Biochemist: How does the starting design, a 90-residue minibinder, sit on its target, a CoA-binding domain-containing protein from the FCB group?

The target sequence is MKQTLVIGATTKEDRYSNRAIRALRSHKHPVIAFGQRAGTVLDVEIETEWNPNWDIETVTLYLGPQNQEGYIDKILALKPNRVIFNPGTENPEFIEKLRAAKIHPEIACTLVMLSVGTY

The starting design is SEFERRLQEFLKEAEKETEAFLAKKHHLDAESKTMAKYALLRVLSMMFNGEMNEQKLKRFREMMAKNGGISEKDVKEFIEAMAELLKRFQ

Folding the sequences together gives this model.
């Protein structure tokens, strides 16, 4: 079962990570939500502890580049098929590391991809 | 290529129109305008490339109303205006 990992998850409905979780679930994608505070978005509980054994196809980032540093090696170790950089999250150094590890970096918007069928 | 040149010229003009459209949306904060600008320009690029159809446009308008803070009517009218602009570059 291929899963989407949403990084930067929150229960605050005005945040794009929250909207992304809701949209992913409405399109029947399995979701693991990871964030700083526990809570629930639809049927998804927000994880506050990193699990290196998560089975992830896609990581979608809702963290600014300055907040990504502690997650780079952890994400690389998960060996996802792709990492989506939503607007405002682009990180050239992280992108280069993903390419070197043969993980596809995609500069996109998860909400748009879901709506137009390119997810 | 000539096609890529025309696409870039279209997107340059479309960006100006998109910014003007979003400037009028005073209820949107800066993050929401940034996300909406990307979303609108992405769909306009797909329209230029022949990658959109009525079903995808309907779903996009619904997504923008639900998540982007812009009514389906306003998105539809903007897209129609941009479709007219697009003709000038093809």
């Amino acid at each position: 079962m291929k899963q989407t990992l949403v990084i930067g998850a929150t229960t605050k409905e005005d945040r794009y990570s929250n909207r992304a979780i809701r949209a992913l679930r409405s399109h029947k994608h399995p979701v693991i939500a990871f964030g700083q505070r526990a809570g629930t978005v639809l049927d998804v509980e927000i994880e506050t502890e990193w699990n290196p054994n998560w089975d992830i196809e896609t990581v979608t980032l809702y963290l600014g580049p300055q907040n990504q540093e502690g997650y780079i090696d952890k994400i690389l170790a998960l060996k996802p098929n792709r990492v989506i950089f939503n607007p405002g999250t682009e990180n050239p150094e992280f992108i280069e590391k993903l390419r070197a590890a043969k993980i596809h970096p995609e500069i996109a918007c998860t909400l748009v991809m879901l709506s137009v069928g390119t997810y | 290529s000539e096609f890529e040149r025309r696409l870039q010229e279209f997107l340059k003009e479309a960006e100006k129109e998109t910014e003007a459209f979003l400037a009028k949306k005073h209820h949107l904060d800066a993050e929401s305008k940034t996300m909406a600008k990307y979303a609108l320009l992405r769909v306009l690029s797909m329209m230029f490339n022949g990658e959109m159809n009525e079903q995808k446009l309907k779903r996009f308008r619904e997504m923008m109303a639900k998540n982007g803070g812009i009514s389906e009517k306003d998105v539809k009218e903007f897209i129609e205006a941009m479709a007219e602009l697009l003709k000038r570059f093809q």

Structural biologist: It presents its second and third helices. From helix 2, Glu31, Met35 and Tyr38 cover the target around Tyr16, Pro87 and Cys109, while Arg42 meets the target's Val112. The binder's Met46, Met52, Lys56 and Phe60 gather around the target's Val116. Further along helix 3, Met63 and Asn67 lie against the target's Leu111. All structures and outcomes here are computed, and none has been checked by experiment.

Biochemist: What does tyrosine in place of the binder's Glu31 do?

Structural biologist: Predicted binding stays about the same. Either side chain rests against the target's Tyr16. Tyrosine adds a hydrogen bond to the target backbone at Pro87, with no evident benefit, so the start remains the working design.

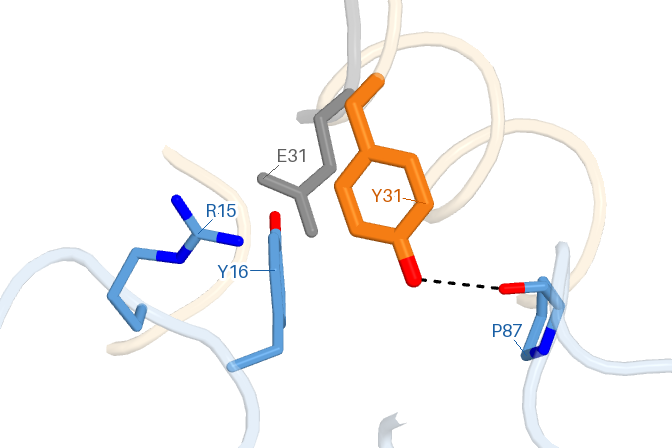
Tyrosine (orange) in place of the binder's Glu31 (gray), with target residues Arg15, Tyr16 and Pro87 in blue. These views use one predicted model apiece and draw its polar contacts as dashes; the description keeps to bonds found in a majority of the models.

Biochemist: And isoleucine in place of Lys56, on binder helix 3?

Structural biologist: It comes out roughly level. Isoleucine contacts the target's Val116 as lysine does, although the binder's Met52 loses its contact with that valine. The charge seems dispensable here, but the working design keeps lysine.

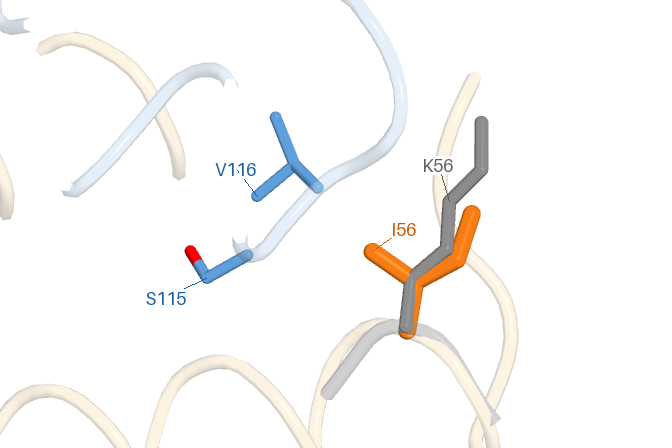
Isoleucine in place of Lys56, with the target's Ser115 and Val116.

Biochemist: What about tyrosine in place of Asn67, on the same helix?

Structural biologist: That is predicted to impair binding severely. Asparagine fits against the target's Arg19 and Leu111, and its backbone hydrogen-bonds to that arginine. With tyrosine the binder cannot be placed reliably, so there are no new contacts to interpret. The ring may simply be too large. Asparagine stays.

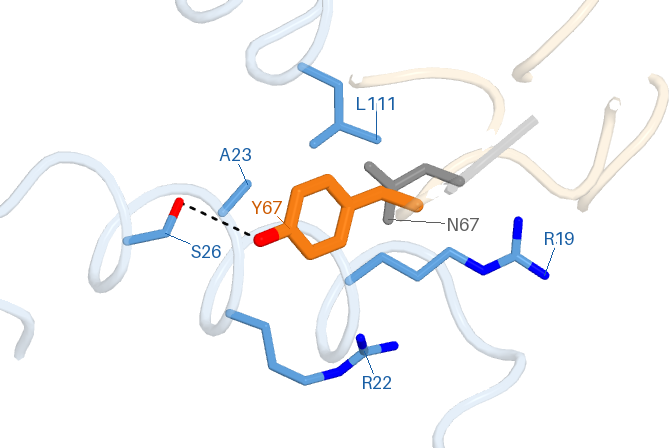
Tyrosine in place of Asn67, with target residues including Arg19, Arg22 and Leu111.

Biochemist: How does asparagine in place of the binder's Met46 fare?

Structural biologist: The modelled interface deteriorates sharply. Methionine reaches from helix 2 to the target's Val116, whereas the variant has no dependable bound arrangement. A short polar amide is probably a poor substitute for a long nonpolar chain beside valine, and methionine is retained.

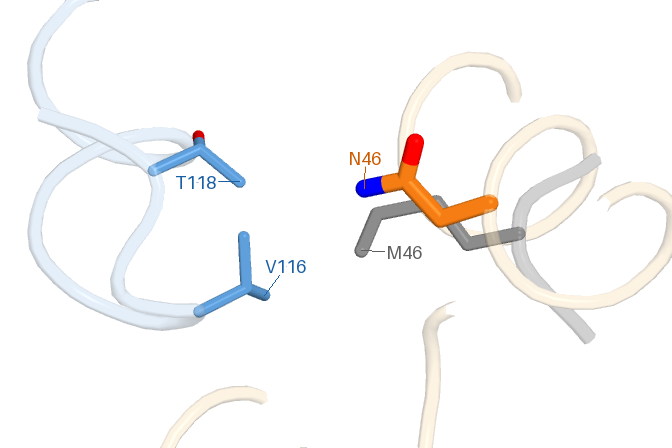
Asparagine in place of Met46, with the target's Val116 and Thr118.

Biochemist: One turn back along that helix, what about glutamine in place of Arg42?

Structural biologist: It comes out far ahead in the prediction and enters the working design. Arginine leans on the target's Val112. Glutamine keeps that contact, adds the target's Ala108 and Cys109, and hydrogen-bonds to the Cys109 backbone. A neutral amide plausibly suits this spot because it satisfies a backbone group without bringing charge among nonpolar side chains. Elsewhere, the binder's Phe60 gains the target's Val112, while its Glu31 leaves the target's Tyr16 and its Tyr38 leaves the target's Ala108 and Cys109.

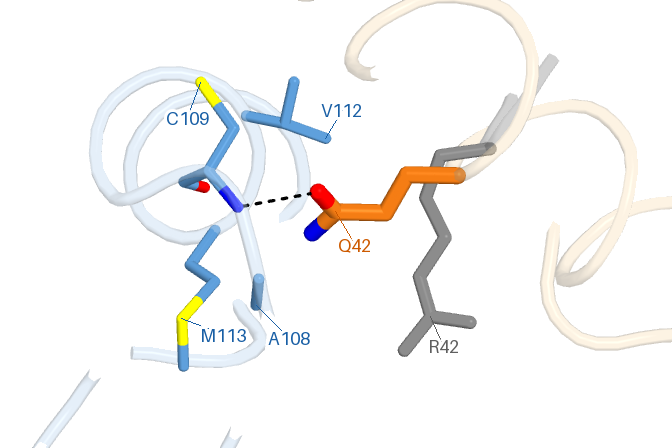
Glutamine in place of Arg42, with the target's Ala108, Cys109, Val112 and Met113.

Biochemist: What happens with threonine in place of the binder's Ser32?

Structural biologist: The prediction hardly moves. Both small hydroxyl side chains only graze the target's Tyr16. Hydrogen bonds to the target's Arg19 appear from the binder's Asn67 and Lys66 backbone, but bring no clear advantage, so serine stays.

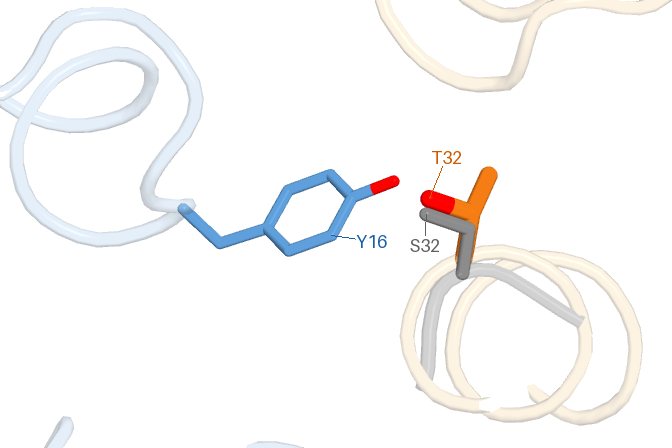
Threonine in place of Ser32, with the target's Tyr16.

Biochemist: Suppose the binder has tyrosine in place of Gln42?

Structural biologist: It underperforms in silico by a wide margin. The ring touches the target's Val112 and Met113 and hydrogen-bonds to its Thr118, and several contacts form elsewhere. However, it gives up the target's Ala108 and Cys109, including the backbone hydrogen bond. The new contacts apparently cannot replace that fit, and glutamine is kept.

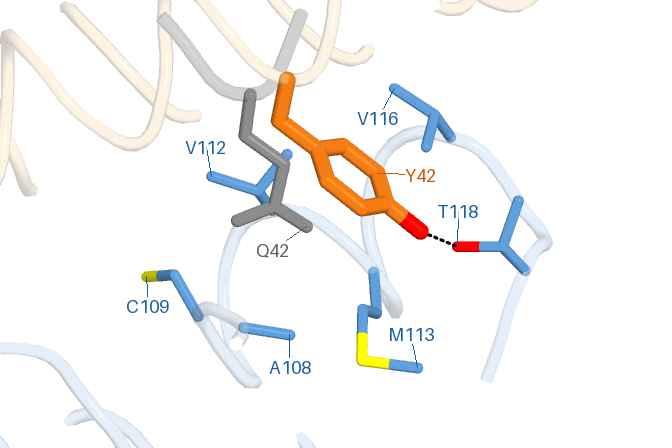
Tyrosine in place of Gln42, with target residues including Cys109, Val112, Met113 and Thr118.

Biochemist: On binder helix 3, what does asparagine in place of Arg59 do?

Structural biologist: The modelled interface improves, and the mutation is carried forward. Arginine hydrogen-bonds to the target's Ser115 backbone in the starting design, but by this step it only brushes that residue, as does asparagine. The contacts do not explain the gain.

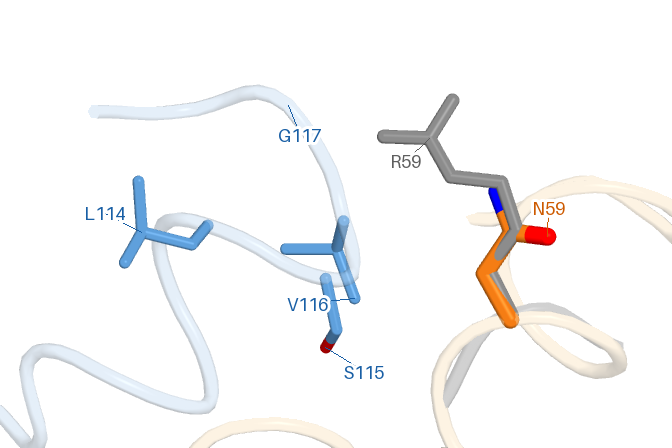
Asparagine in place of Arg59, with the target's Leu114, Ser115, Val116 and Gly117.

Biochemist: In that background, how does threonine in place of the binder's Ser32 compare?

Structural biologist: Again it is essentially a tie in silico. Contact with the target's Tyr16 remains marginal. The target's Arg19 gains hydrogen bonds with the binder's Asn67 side chain and Lys66 backbone, but loses the one with the Asn67 backbone. The working design keeps serine.

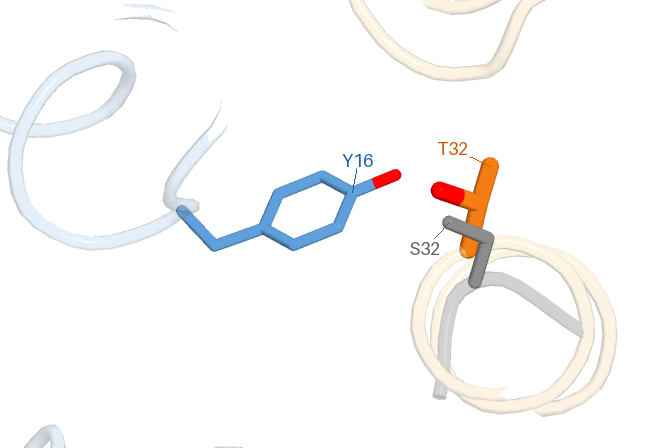
Threonine in place of Ser32, shown beside the target's Tyr16.

Biochemist: And glutamine in place of the binder's Asn67?

Structural biologist: That comes out behind in the prediction. Glutamine preserves the backbone hydrogen bond and contact with the target's Arg19, but loses the target's Leu111. Together with the tyrosine result, this suggests a site that prefers a compact side chain, where even one extra methylene matters. Asparagine remains.

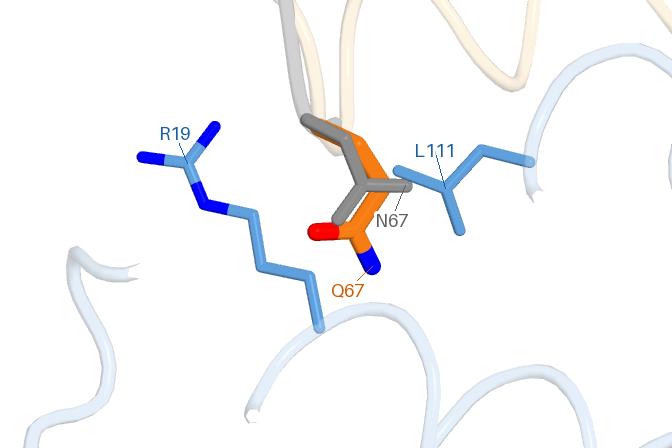
Glutamine in place of Asn67, with the target's Arg19 and Leu111.

Biochemist: What about lysine in place of the binder's Gln42?

Structural biologist: Lysine is predicted to impair binding. It loses the target's Ala108 and the bond to its Cys109 backbone, and scarcely reaches its Val112. The binder's Phe60 also lets go of that valine, and new contacts from its Ser32, Met35 and Tyr38 do not compensate. Like arginine, lysine may be ill suited because it brings charge to a largely nonpolar patch. Glutamine stays.

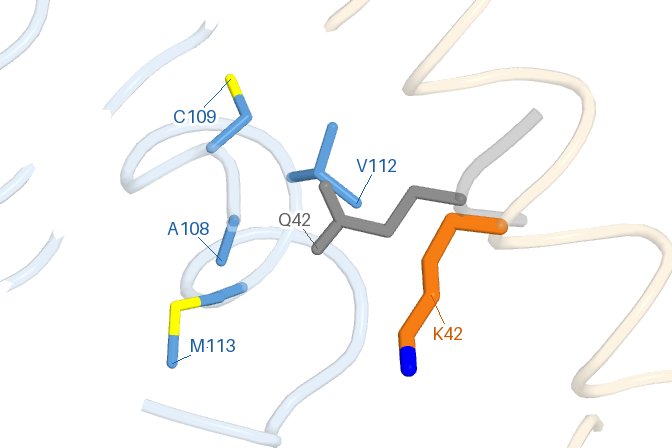
Lysine in place of Gln42, with the target's Ala108, Cys109, Val112 and Met113.

Biochemist: How does lysine in place of the binder's Gln55 do?

Structural biologist: There is no appreciable change in the prediction. Neither residue makes a consistent contact with the target from this helix 3 position, and the mutation is left out.

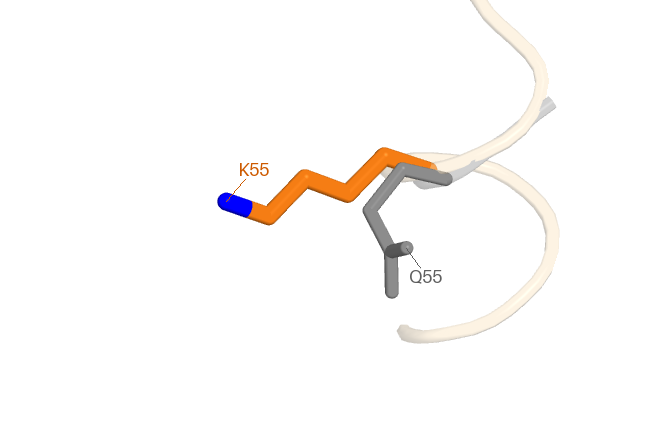
Lysine in place of Gln55, with no target residue near enough to show.

Biochemist: And its neighbour, with glycine in place of Lys56?

Structural biologist: This step falls far behind in the prediction. Lysine lies against the target's Val116, while glycine only skims the target's Ser115 and Val116, although the binder's Asn59 now meets that serine. Since isoleucine is tolerated, the likely requirement is hydrocarbon to cover the valine. Glycine may also loosen the helix. Lysine is retained.

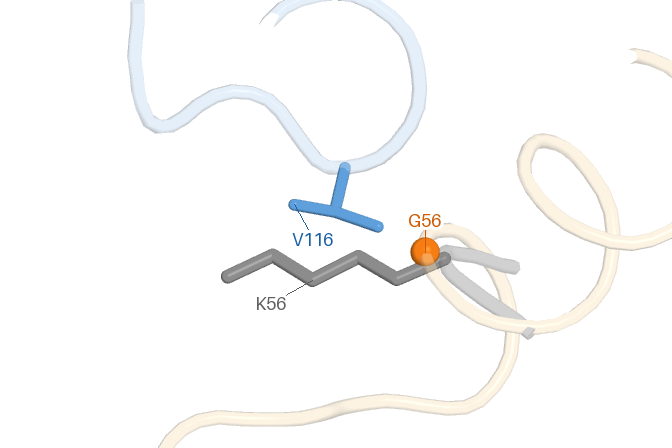
Glycine in place of Lys56, with the target's Val116.

Biochemist: What follows from leucine in place of the binder's Phe60?

Structural biologist: The modelled interface deteriorates greatly. Phenylalanine presses against the target's Val112, whereas leucine loses it and makes only glancing contact with the target's Ser115 and Val116. A salt bridge appears between the binder's Glu31 and the target's Arg19-proximal Arg15 without rescuing the design. Being nonpolar seems insufficient without the ring's reach and breadth, so phenylalanine stays.

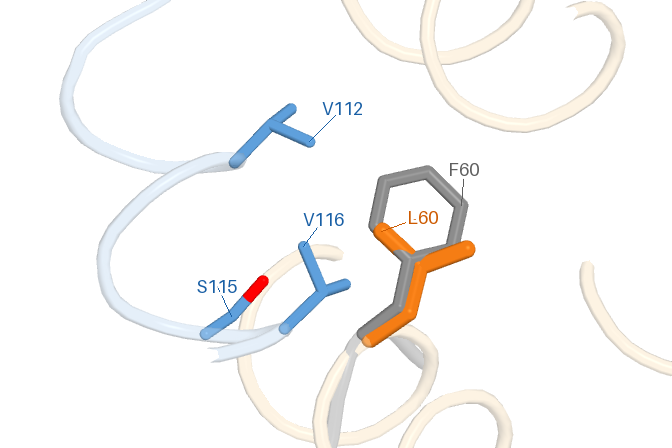
Leucine in place of Phe60, with the target's Val112, Ser115 and Val116.

Biochemist: What about methionine in place of Gly68, further along binder helix 3?

Structural biologist: It outperforms the working design in silico and is adopted. Glycine hardly reaches the target's Tyr16 and Arg19, while methionine settles against Tyr16, a pairing that suits a flexible sulfur-containing chain and an aromatic ring. The binder's Glu31 also contacts that tyrosine and forms a salt bridge with the target's Arg15, and the binder's Ser32 hydrogen-bonds to the tyrosine. The gain may reflect this whole cluster.

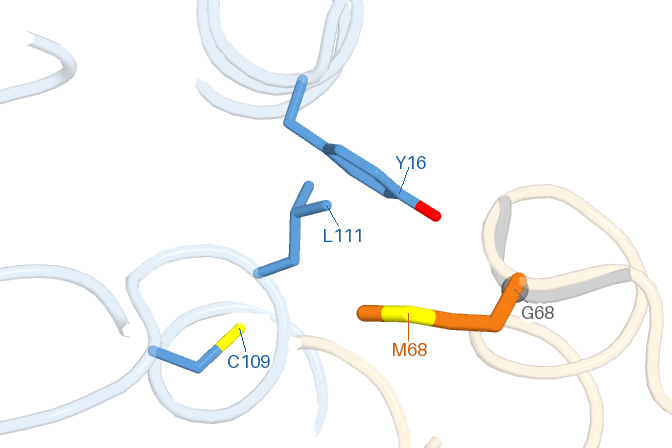
Methionine in place of Gly68, with the target's Tyr16, Cys109 and Leu111.

Biochemist: How does histidine in place of the binder's Gln42 compare?

Structural biologist: It underperforms in silico. Histidine holds the target's Val112 but loses its Ala108 and the bond to its Cys109 backbone, while the binder's Phe60 picks up the target's Val116. Of the residues tried here, only glutamine makes that hydrogen bond, which probably helps explain its advantage. It is kept.

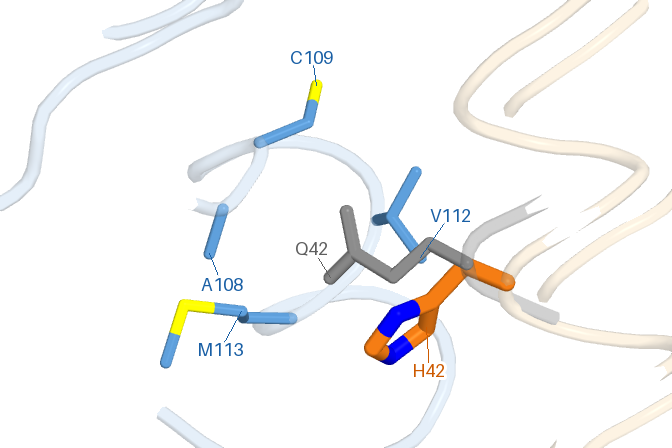
Histidine in place of Gln42, with the target's Ala108, Cys109, Val112 and Met113.

Biochemist: And alanine in place of Glu9, on binder helix 1?

Structural biologist: Predicted binding is much the same. Neither side chain has a lasting contact with the target, and glutamate remains.

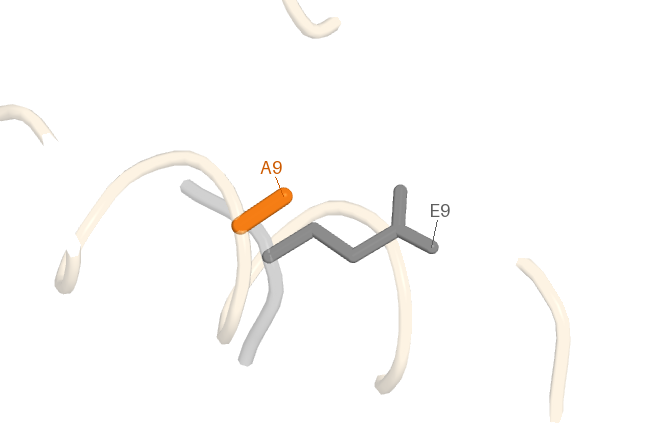
Alanine in place of Glu9, with no target residue near enough to show.

Biochemist: Which design ranks highest overall?

Structural biologist: The one with glutamine in place of Arg42, asparagine in place of Arg59 and methionine in place of Gly68. It comes out far ahead of the start in the prediction, with a confidently modelled interface.

Its sequence is SEFERRLQEFLKEAEKETEAFLAKKHHLDAESKTMAKYALLQVLSMMFNGEMNEQKLKNFREMMAKNMGISEKDVKEFIEAMAELLKRFQ

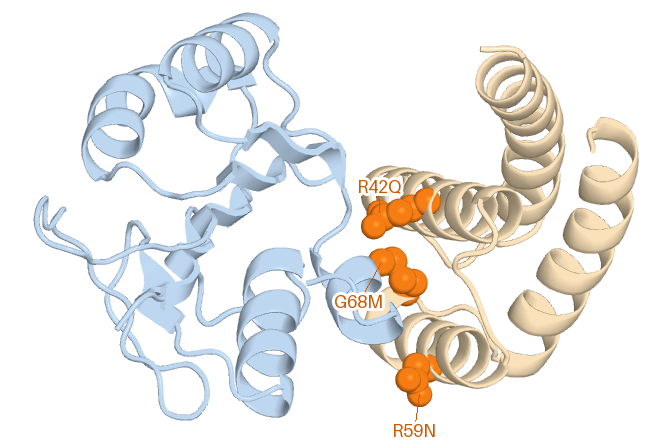
The final complex, with the target pale blue, the binder pale orange and the side chains that differ from the start as orange spheres.

Biochemist: So what does this target want from a binder?

Structural biologist: The predictions favor nonpolar cover for the target's Leu111, Val112 and Val116. On the binder, that means a long hydrophobic chain at 46, an aromatic ring at 60 and a side chain with some hydrocarbon at 56. Its Met35, Tyr38, Met52 and Met63 also line the interface, though no mutation tests them.

They also favor neutral amides of particular lengths: glutamine at binder position 42 to reach the target's Cys109 backbone, and asparagine at 67 to fit against the target's Arg19 and Leu111. Methionine at binder position 68 adds cover for the target's Tyr16, and asparagine is preferred to arginine at 59 for unclear reasons. The mutations tried at binder positions 9, 31, 32 and 55 matter little.

The choices the predictions disfavor in the binder are positive charges or rings at 42, larger residues at 67, a short polar residue at 46, glycine at 56 and leucine at 60.